The surface this antibody Fv covered, on a sterol-binding domain protein from Cytophagales, took in a methionine-rich helical patch, the adjoining loop and parts of the neighbouring strands, with two lysines beside the hydrophobic residues. All structures and binding outcomes here were predicted from a computer model of the interface, and none was measured.

Target sequence: MTLQELTDNIRSRVANADSLDATAKLVTDQGVVFINAKQSPATVSNDDAPADCEMHVSVNDLEKMGTGDLNPMMAFMTGKLKVKGDMGVAMKLGQVMG

Starting Fv: VH: QVQLQESGPGLVKPSETLSLTCTVSGFSINDDNMHWVRQAPGKGLEWLGVIALFGETYYNTPFTSRLTISVDTSKNQFSLKLSSVTAADTAVYYCARAEIDILDHWGQGTLVTVSS VL: EIVLTQSPDFQSVTPKEKVTITCRASQSVGDDLHWYQQKPDQSPKLLIKHASTLVSGIPSRFSGSGSGTDFTLTINSLEAEDAATYYCQQTDSLPFTFGQGTKLEIK

Backbone model:
């Protein structure tokens, strides 16, 4: 999975979501996916900027979570998914993505 | 400068609870997963468990009924309690930080002896 | 749980020789396999992370290789200070597990 494919998947997932009134970014080995959910519909870009929540994860591990080959809770507990900043934003975004 | 320091009683009686504290400096315990590992004299390393953000824990299978790992964010400390100890629980106990998925910083270890 | 089996358990070695230690996992761990050195009365020290990445400050005589289930730690020219016990560890899944250790002694 490429960064652009990941970005497109996230954009489609958040398109109909309620506003989270927050910003989040995924910091990956292939680049950044920045989510501005202070508006509805949320916008998604690859520009790097400060966010309320940073999630550090590889694109490969994100793909495994999407296919069910890696449980998100296991990813968190093993440090494959690291969250900095507002954890509440991360949990809400996880619900939208799920 | 990341530093971890174990503290607690070096001698615990059988059937009692072993209690240790890890004091951390140079980072916030809210940012990383924190682990306990032990080593019986002359034996190998044994992973005990982890505490993650928001207090989520996972314990190695033999310890699920006896082990509690907890955090006190106001003191930048996390702790280990092991109930109903026996001589088999005599070991050096290490606390450690996982910066991503590896234990890259370890405390110096503290020996706990379980004896009458 | 993932079992890591190291070989050999013990080796007596001469300085300047090449030493090879293996670690075999009971199922694939990708590259989530790490190597530690432990000298007597010291805490473990990380040498190699993610199968083959040498940790900053570790001598270049140490190297790691492998992926999946078969991994190797190599010391290309043994120094007397390398007498220690070496452990592999997997972090692919919980519970984290260690190999049983390989003790190197100097002849």
């Amino acid at each position: 999975m490429t960064l652009q494919e990941l970005t497109d998947n996230i954009r489609s997932r958040v398109a109909n979501a309620d506003s989270l009134d927050a910003t989040a970014k995924l910091v990956t080995d292939q680049g950044v996916v920045f989510i501005n959910a202070k508006q509805s519909p949320a916008t998604v870009s690859n520009d790097d900027a400060p966010a309320d929540c940073e999630m550090h994860v590889s694109v490969n591990d994100l793909e495994k979570m999407g296919t069910g080959d890696l449980n998100p809770m296991m990813a968190f507990m093993t440090g494959k998914l690291k969250v900095k900043g507002d954890m509440g934003v991360a949990m809400k975004l996880g619900q939208v993505m799920g | 400068q990341v530093q971890l320091q174990e503290s607690g009683p070096g001698l615990v009686k059988p059937s009692e609870t072993l209690s240790l504290t890890c004091t951390v400096s140079g980072f916030s315990i809210n940012d990383d997963n924190m682990h306990w590992v032990r080593q019986a004299p002359g034996k190998g390393l044994e992973w005990l468990g982890v505490i993650a953000l928001f207090g989520e824990t996972y314990y190695n299978t033999p310890f699920t009924s006896r082990l509690t790992i907890s955090v006190d964010t106001s003191k930048n400390q996390f702790s280990l309690k092991l109930s109903s100890v026996t001589a088999a629980d005599t070991a050096v106990y290490y606390c450690a930080r996982a910066e991503i998925d590896i234990l890259d910083h370890w405390g110096q270890g503290t020996l706990v002896t379980v004896s009458s | 749980e993932i079992v890591l089996t190291q070989s050999p358990d013990f080796q007596s070695v001469t300085p300047k020789e090449k030493v090879t230690i293996t670690c075999r996992a009971s199922q694939s761990v990708g590259d989530d396999l790490h190597w530690y050195q432990q000298k007597p009365d010291q805490s473990p020290k990380l040498l190699i992370k993610h199968a083959s990445t040498l940790v900053s400050g570790i001598p270049s005589r140490f190297s790691g290789s492998g992926s999946g289930t078969d991994f190797t730690l190599t010391i290309n020219s043994l120094e007397a200070e390398d007498a220690a016990t070496y452990y592999c560890q997997q972090t692919d899944s919980l519970p984290f597990t260690f190999g049983q250790g390989t003790k190197l002694e100097i002849k």

Binder residues carry H: or L: for the heavy or light chain, and target residues have no prefix. Numbering runs sequentially along each chain. Each variant was compared with the baseline, meaning the best design up to that point, initially the starting Fv.

L:D92N, in CDR-L3, left the modelled interface about level. The aspartate had only grazed T78 and K80, and the asparagine grazed K80 alone, so this peripheral charge seemed to contribute little.

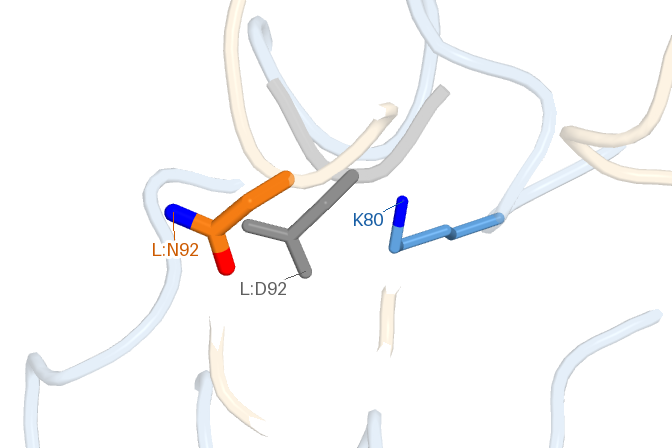
L:D92N beside K80, with the old side chain in gray, the new one in orange and the target in blue. Dashes in these pictures mark polar contacts in a single prediction; the text follows the consensus of the predictions, so the two can differ.

H:I100W, in CDR-H3, outperformed the baseline in silico and was carried forward. Isoleucine had just brushed T78, G79 and K80, whereas tryptophan lay against H56, V57, K80 and K82. The broad indole probably filled space that isoleucine could not reach, and aromatic faces pair well with the aliphatic stems of lysines.

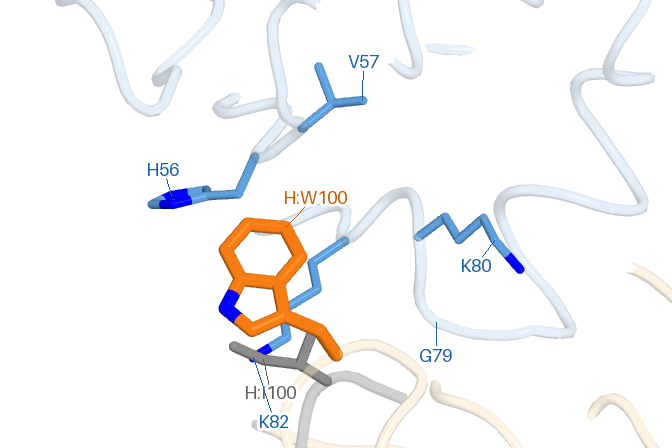
H:I100W with target residues H56, V57, G79, K80 and K82.

With L:L94N, in CDR-L3, the modelled interface deteriorated. Leucine had nestled among M74, M77 and T78, and asparagine traded that packing for a hydrogen bond to the M77 backbone. The polar contact apparently did not repay the lost hydrophobic burial.

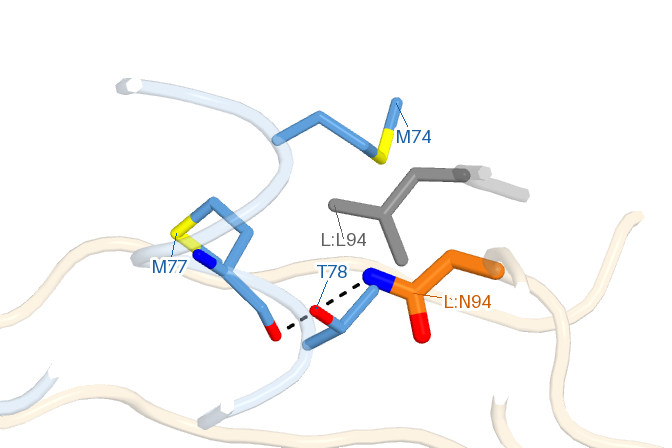
L:L94N with target residues M74, M77 and T78.

The CDR-H3 swap H:D101S underperformed in silico. Aspartate had rested against K80 and formed a salt bridge with it, while serine merely skimmed T78 and G79. Depriving the lysine of a charged partner was the likely cost.

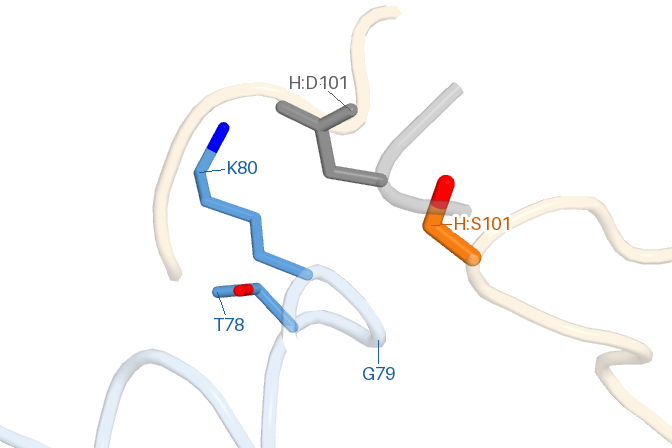
H:D101S with target residues T78, G79 and K80.

H:E56F, in CDR-H2, improved the modelled interface and joined the baseline. Glutamate had leaned on M77 alone, but phenylalanine engaged both F76 and M77, plausibly a better match for a nonpolar patch. Elsewhere, H:F54 gained packing with V83 and L:S93 with M74, while H:N33 lost its hydrogen bond to the F76 backbone and H:W100 its packing with V57.

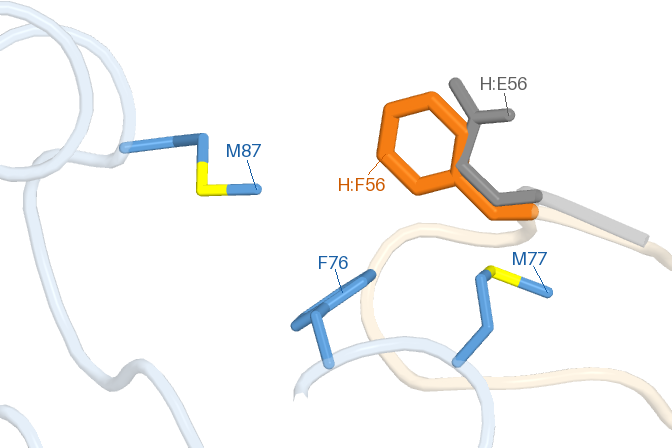
H:E56F with target residues F76, M77 and M87.

L:T91S made no appreciable difference in silico, so threonine stayed. Both versions of this CDR-L3 residue formed a backbone hydrogen bond with K80, which evidently did not need the threonine methyl group.

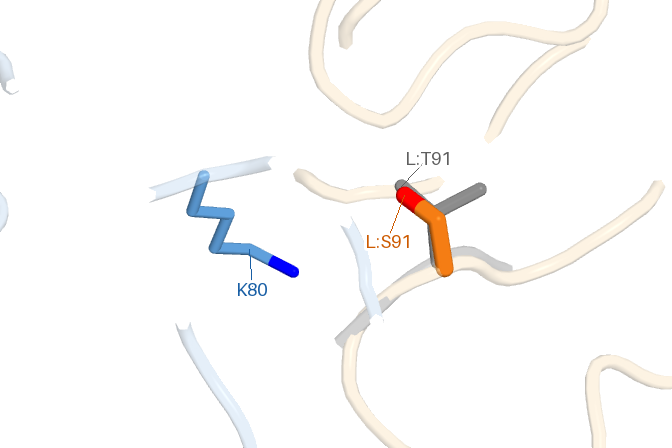
L:T91S with target residue K80.

The H:F56P variant underperformed the baseline in silico. Proline kept the M77 contact but gave up F76, and L:S93 no longer packed against M74. Its small ring presumably could not span the patch as phenylalanine did, and it may also have constrained CDR-H2.

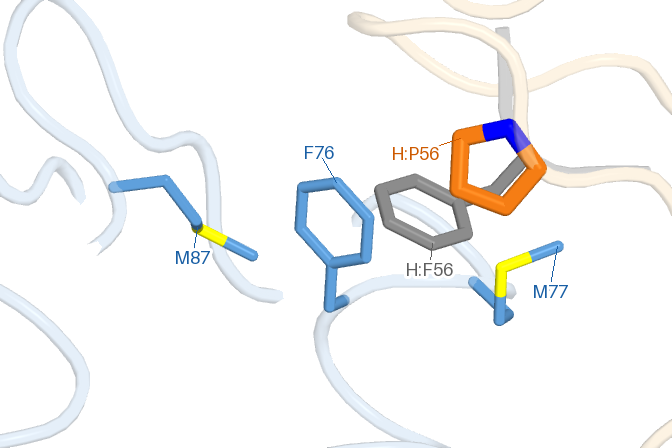
H:F56P with target residues F76, M77 and M87.

When H:Y58V was tried, also in CDR-H2, the modelled interface deteriorated. Valine actually sat against M77, which tyrosine had hardly reached, and H:N33 regained its bond to the F76 backbone, but H:F54 lost its packing with V83. These mixed changes did not clearly explain the result.

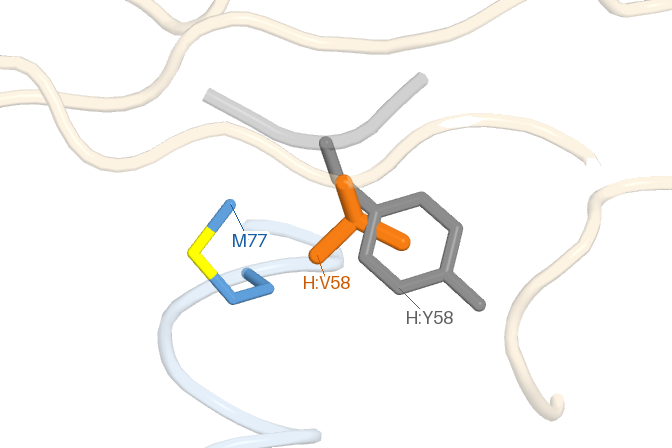
H:Y58V with target residue M77.

Back in CDR-L3, L:L94M underperformed in silico. Methionine met M74, M77 and T78 just as leucine had, so the contacts offered no explanation. Possibly the branched leucine fitted more snugly, or the flexible methionine cost more to hold in place.

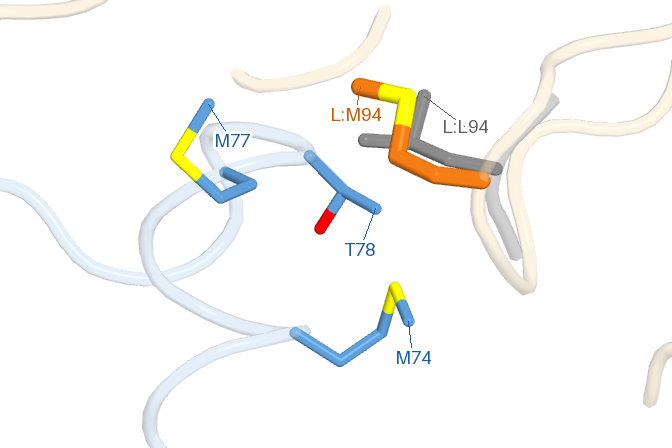
L:L94M with target residues M74, M77 and T78.

L:F96S made the modelled interface deteriorate sharply. The CDR-L3 phenylalanine had pressed against T78, whereas serine found no stable contact with the target. The salt bridge from H:D101 to K80 also disappeared, as did the packing of L:S93 with M74, although H:W100 recovered V57. Effects across both chains suggested that the ring had helped support the neighbouring loops.

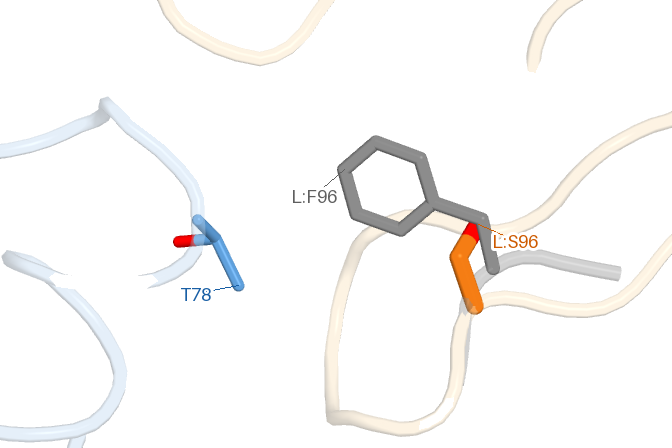
L:F96S with target residue T78.

In CDR-H1, H:N33H underperformed in silico. Asparagine had hydrogen-bonded to the M77 backbone; histidine bonded to the F76 backbone instead and packed against both residues, and the binder shifted on the target. H:F54 picked up M91, H:F56 reached M73 and H:Y58 met M74, but H:F54 left F76 and V83, and the salt bridge from H:D32 to K82 broke. The bulkier residue seemed to favor a position whose new contacts were worth less than the old.

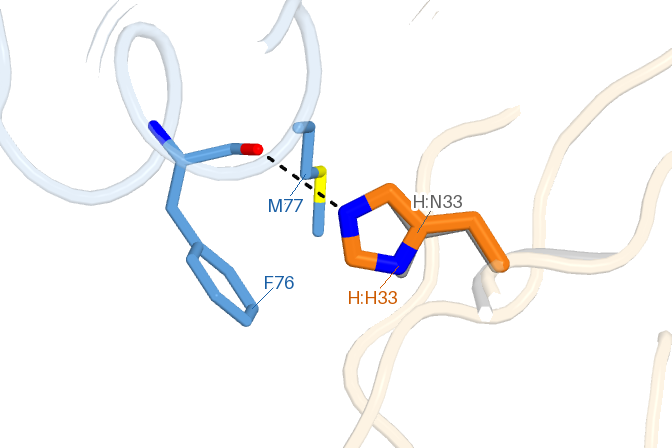
H:N33H with target residues F76 and M77, the old binder superimposed on the new pose.

With L:D32E, in CDR-L1, the modelled interface deteriorated. Aspartate had formed a salt bridge with K80, while glutamate only lay alongside it, and L:S93 lost its packing with M74. Since the charge was unchanged, the extra methylene probably put the carboxylate out of position.

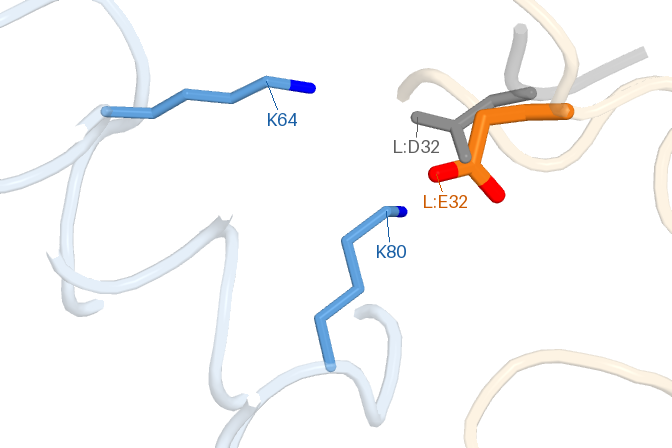
L:D32E with target residues K64 and K80.

H:L53T, in CDR-H2, outperformed the baseline in silico and was kept. Leucine had packed against F76 and K82, yet threonine made only glancing contact with F76 and V83, so the contacts did not account for the gain. A smaller, more polar residue may have eased crowding near K82.

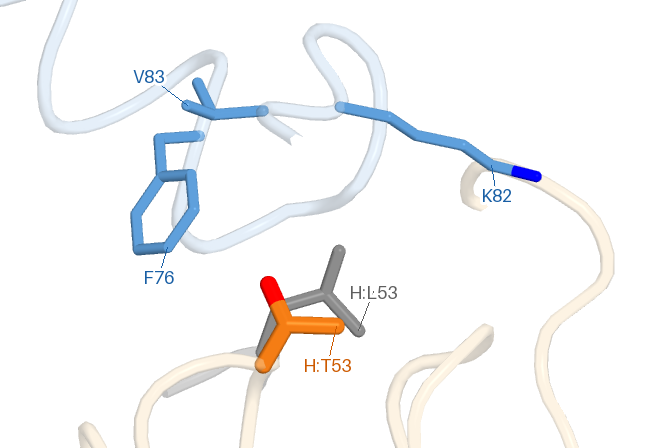
H:L53T with target residues F76, K82 and V83.

The CDR-L3 variant L:S93V performed on a par with the baseline in silico and was not retained. Serine sat at the fringe of M74 and T78 in this baseline, and valine settled onto M74 without evident benefit.

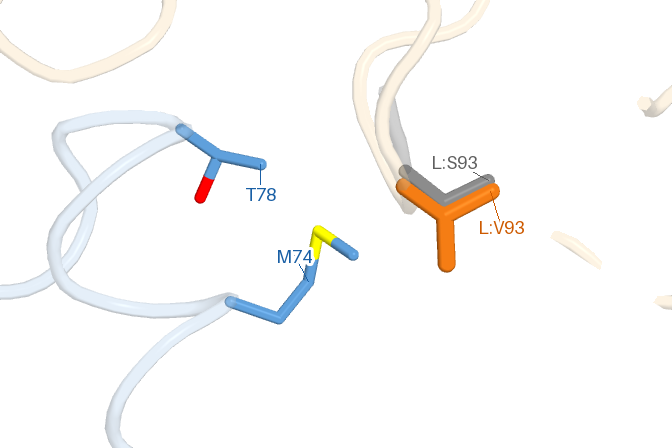
L:S93V with target residues M74 and T78.

L:L94D underperformed by a wide margin in silico. Of leucine's partners M74, M77 and T78, aspartate kept only M74, and H:D101 also stopped packing against K80. Placing a charge on this largely nonpolar patch likely added a desolvation penalty, which would explain a steeper drop than with asparagine or methionine.

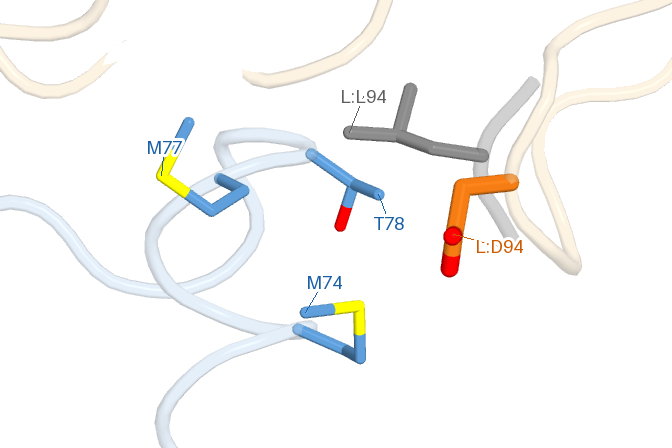
L:L94D with target residues M74, M77 and T78.

After L:S93F, the modelled interface was essentially no better or worse, and serine stayed. The ring rested on M74, where serine had only brushed M74 and T78. Together with the valine result, this suggested that extra hydrophobic contact here counted for little.

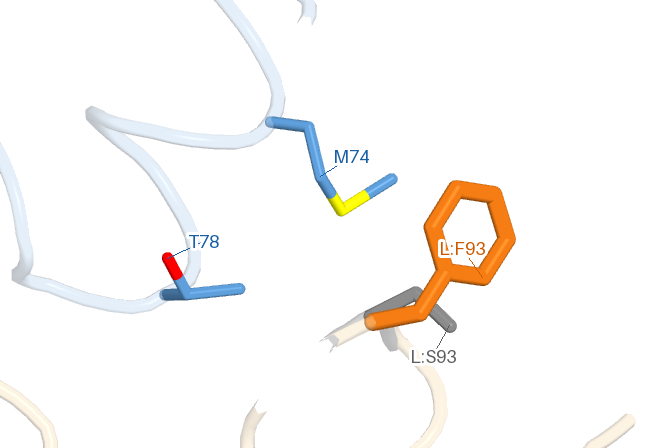
L:S93F with target residues M74 and T78.

L:F96L roughly matched the baseline in silico and was not adopted. Like serine, leucine lost phenylalanine's contact with T78 and made no lasting one of its own, but here H:D101 kept its salt bridge and gained packing with T78. Hydrophobic bulk at this position therefore seemed to matter more than touching the target.

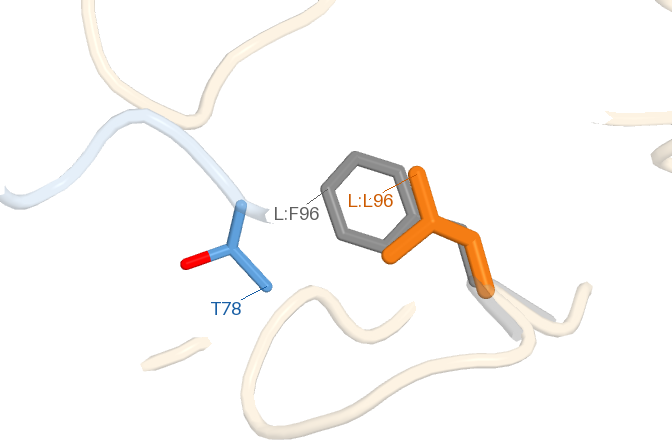
L:F96L with target residue T78.

The best design overall was H:L53T/H:E56F/H:I100W, which far outperformed the starting Fv in silico and had a confidently predicted interface.

Final Fv: VH: QVQLQESGPGLVKPSETLSLTCTVSGFSINDDNMHWVRQAPGKGLEWLGVIATFGFTYYNTPFTSRLTISVDTSKNQFSLKLSSVTAADTAVYYCARAEWDILDHWGQGTLVTVSS VL: EIVLTQSPDFQSVTPKEKVTITCRASQSVGDDLHWYQQKPDQSPKLLIKHASTLVSGIPSRFSGSGSGTDFTLTINSLEAEDAATYYCQQTDSLPFTFGQGTKLEIK

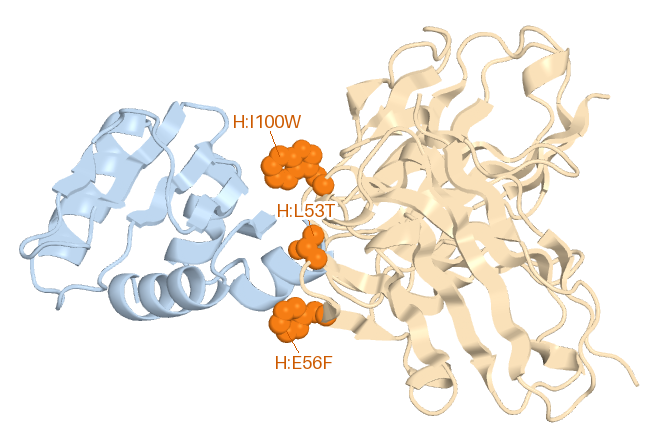
The final complex, with the target in pale blue, the binder in pale orange and the side chains of H:L53T/H:E56F/H:I100W as orange spheres.

Taken together, the predictions favored hydrophobic coverage of the helical patch plus accurately placed acids at the lysines. The coverage came from an aromatic H:F56 over F76 and M77, with H:A52 and H:F54 alongside, and from leucine at L:94 against M74, M77 and T78. A large aromatic at H:100 extended it to the strands, and either phenylalanine or leucine served at L:96. On the polar side, the favored arrangement had aspartates at H:101 and L:32 paired with K80, H:D32 paired with K82, and asparagine at H:33 bonded to the M77 backbone. Threonine was preferred to leucine at H:53, while L:91 to L:93 tolerated the swaps tried.

The changes to avoid, by these predictions, were above all an acid at L:94 or a small polar residue at L:96. Also disfavored were asparagine or methionine at L:94, glutamate or proline at H:56, histidine at H:33, valine at H:58, removing the acid at H:101 and lengthening the one at L:32.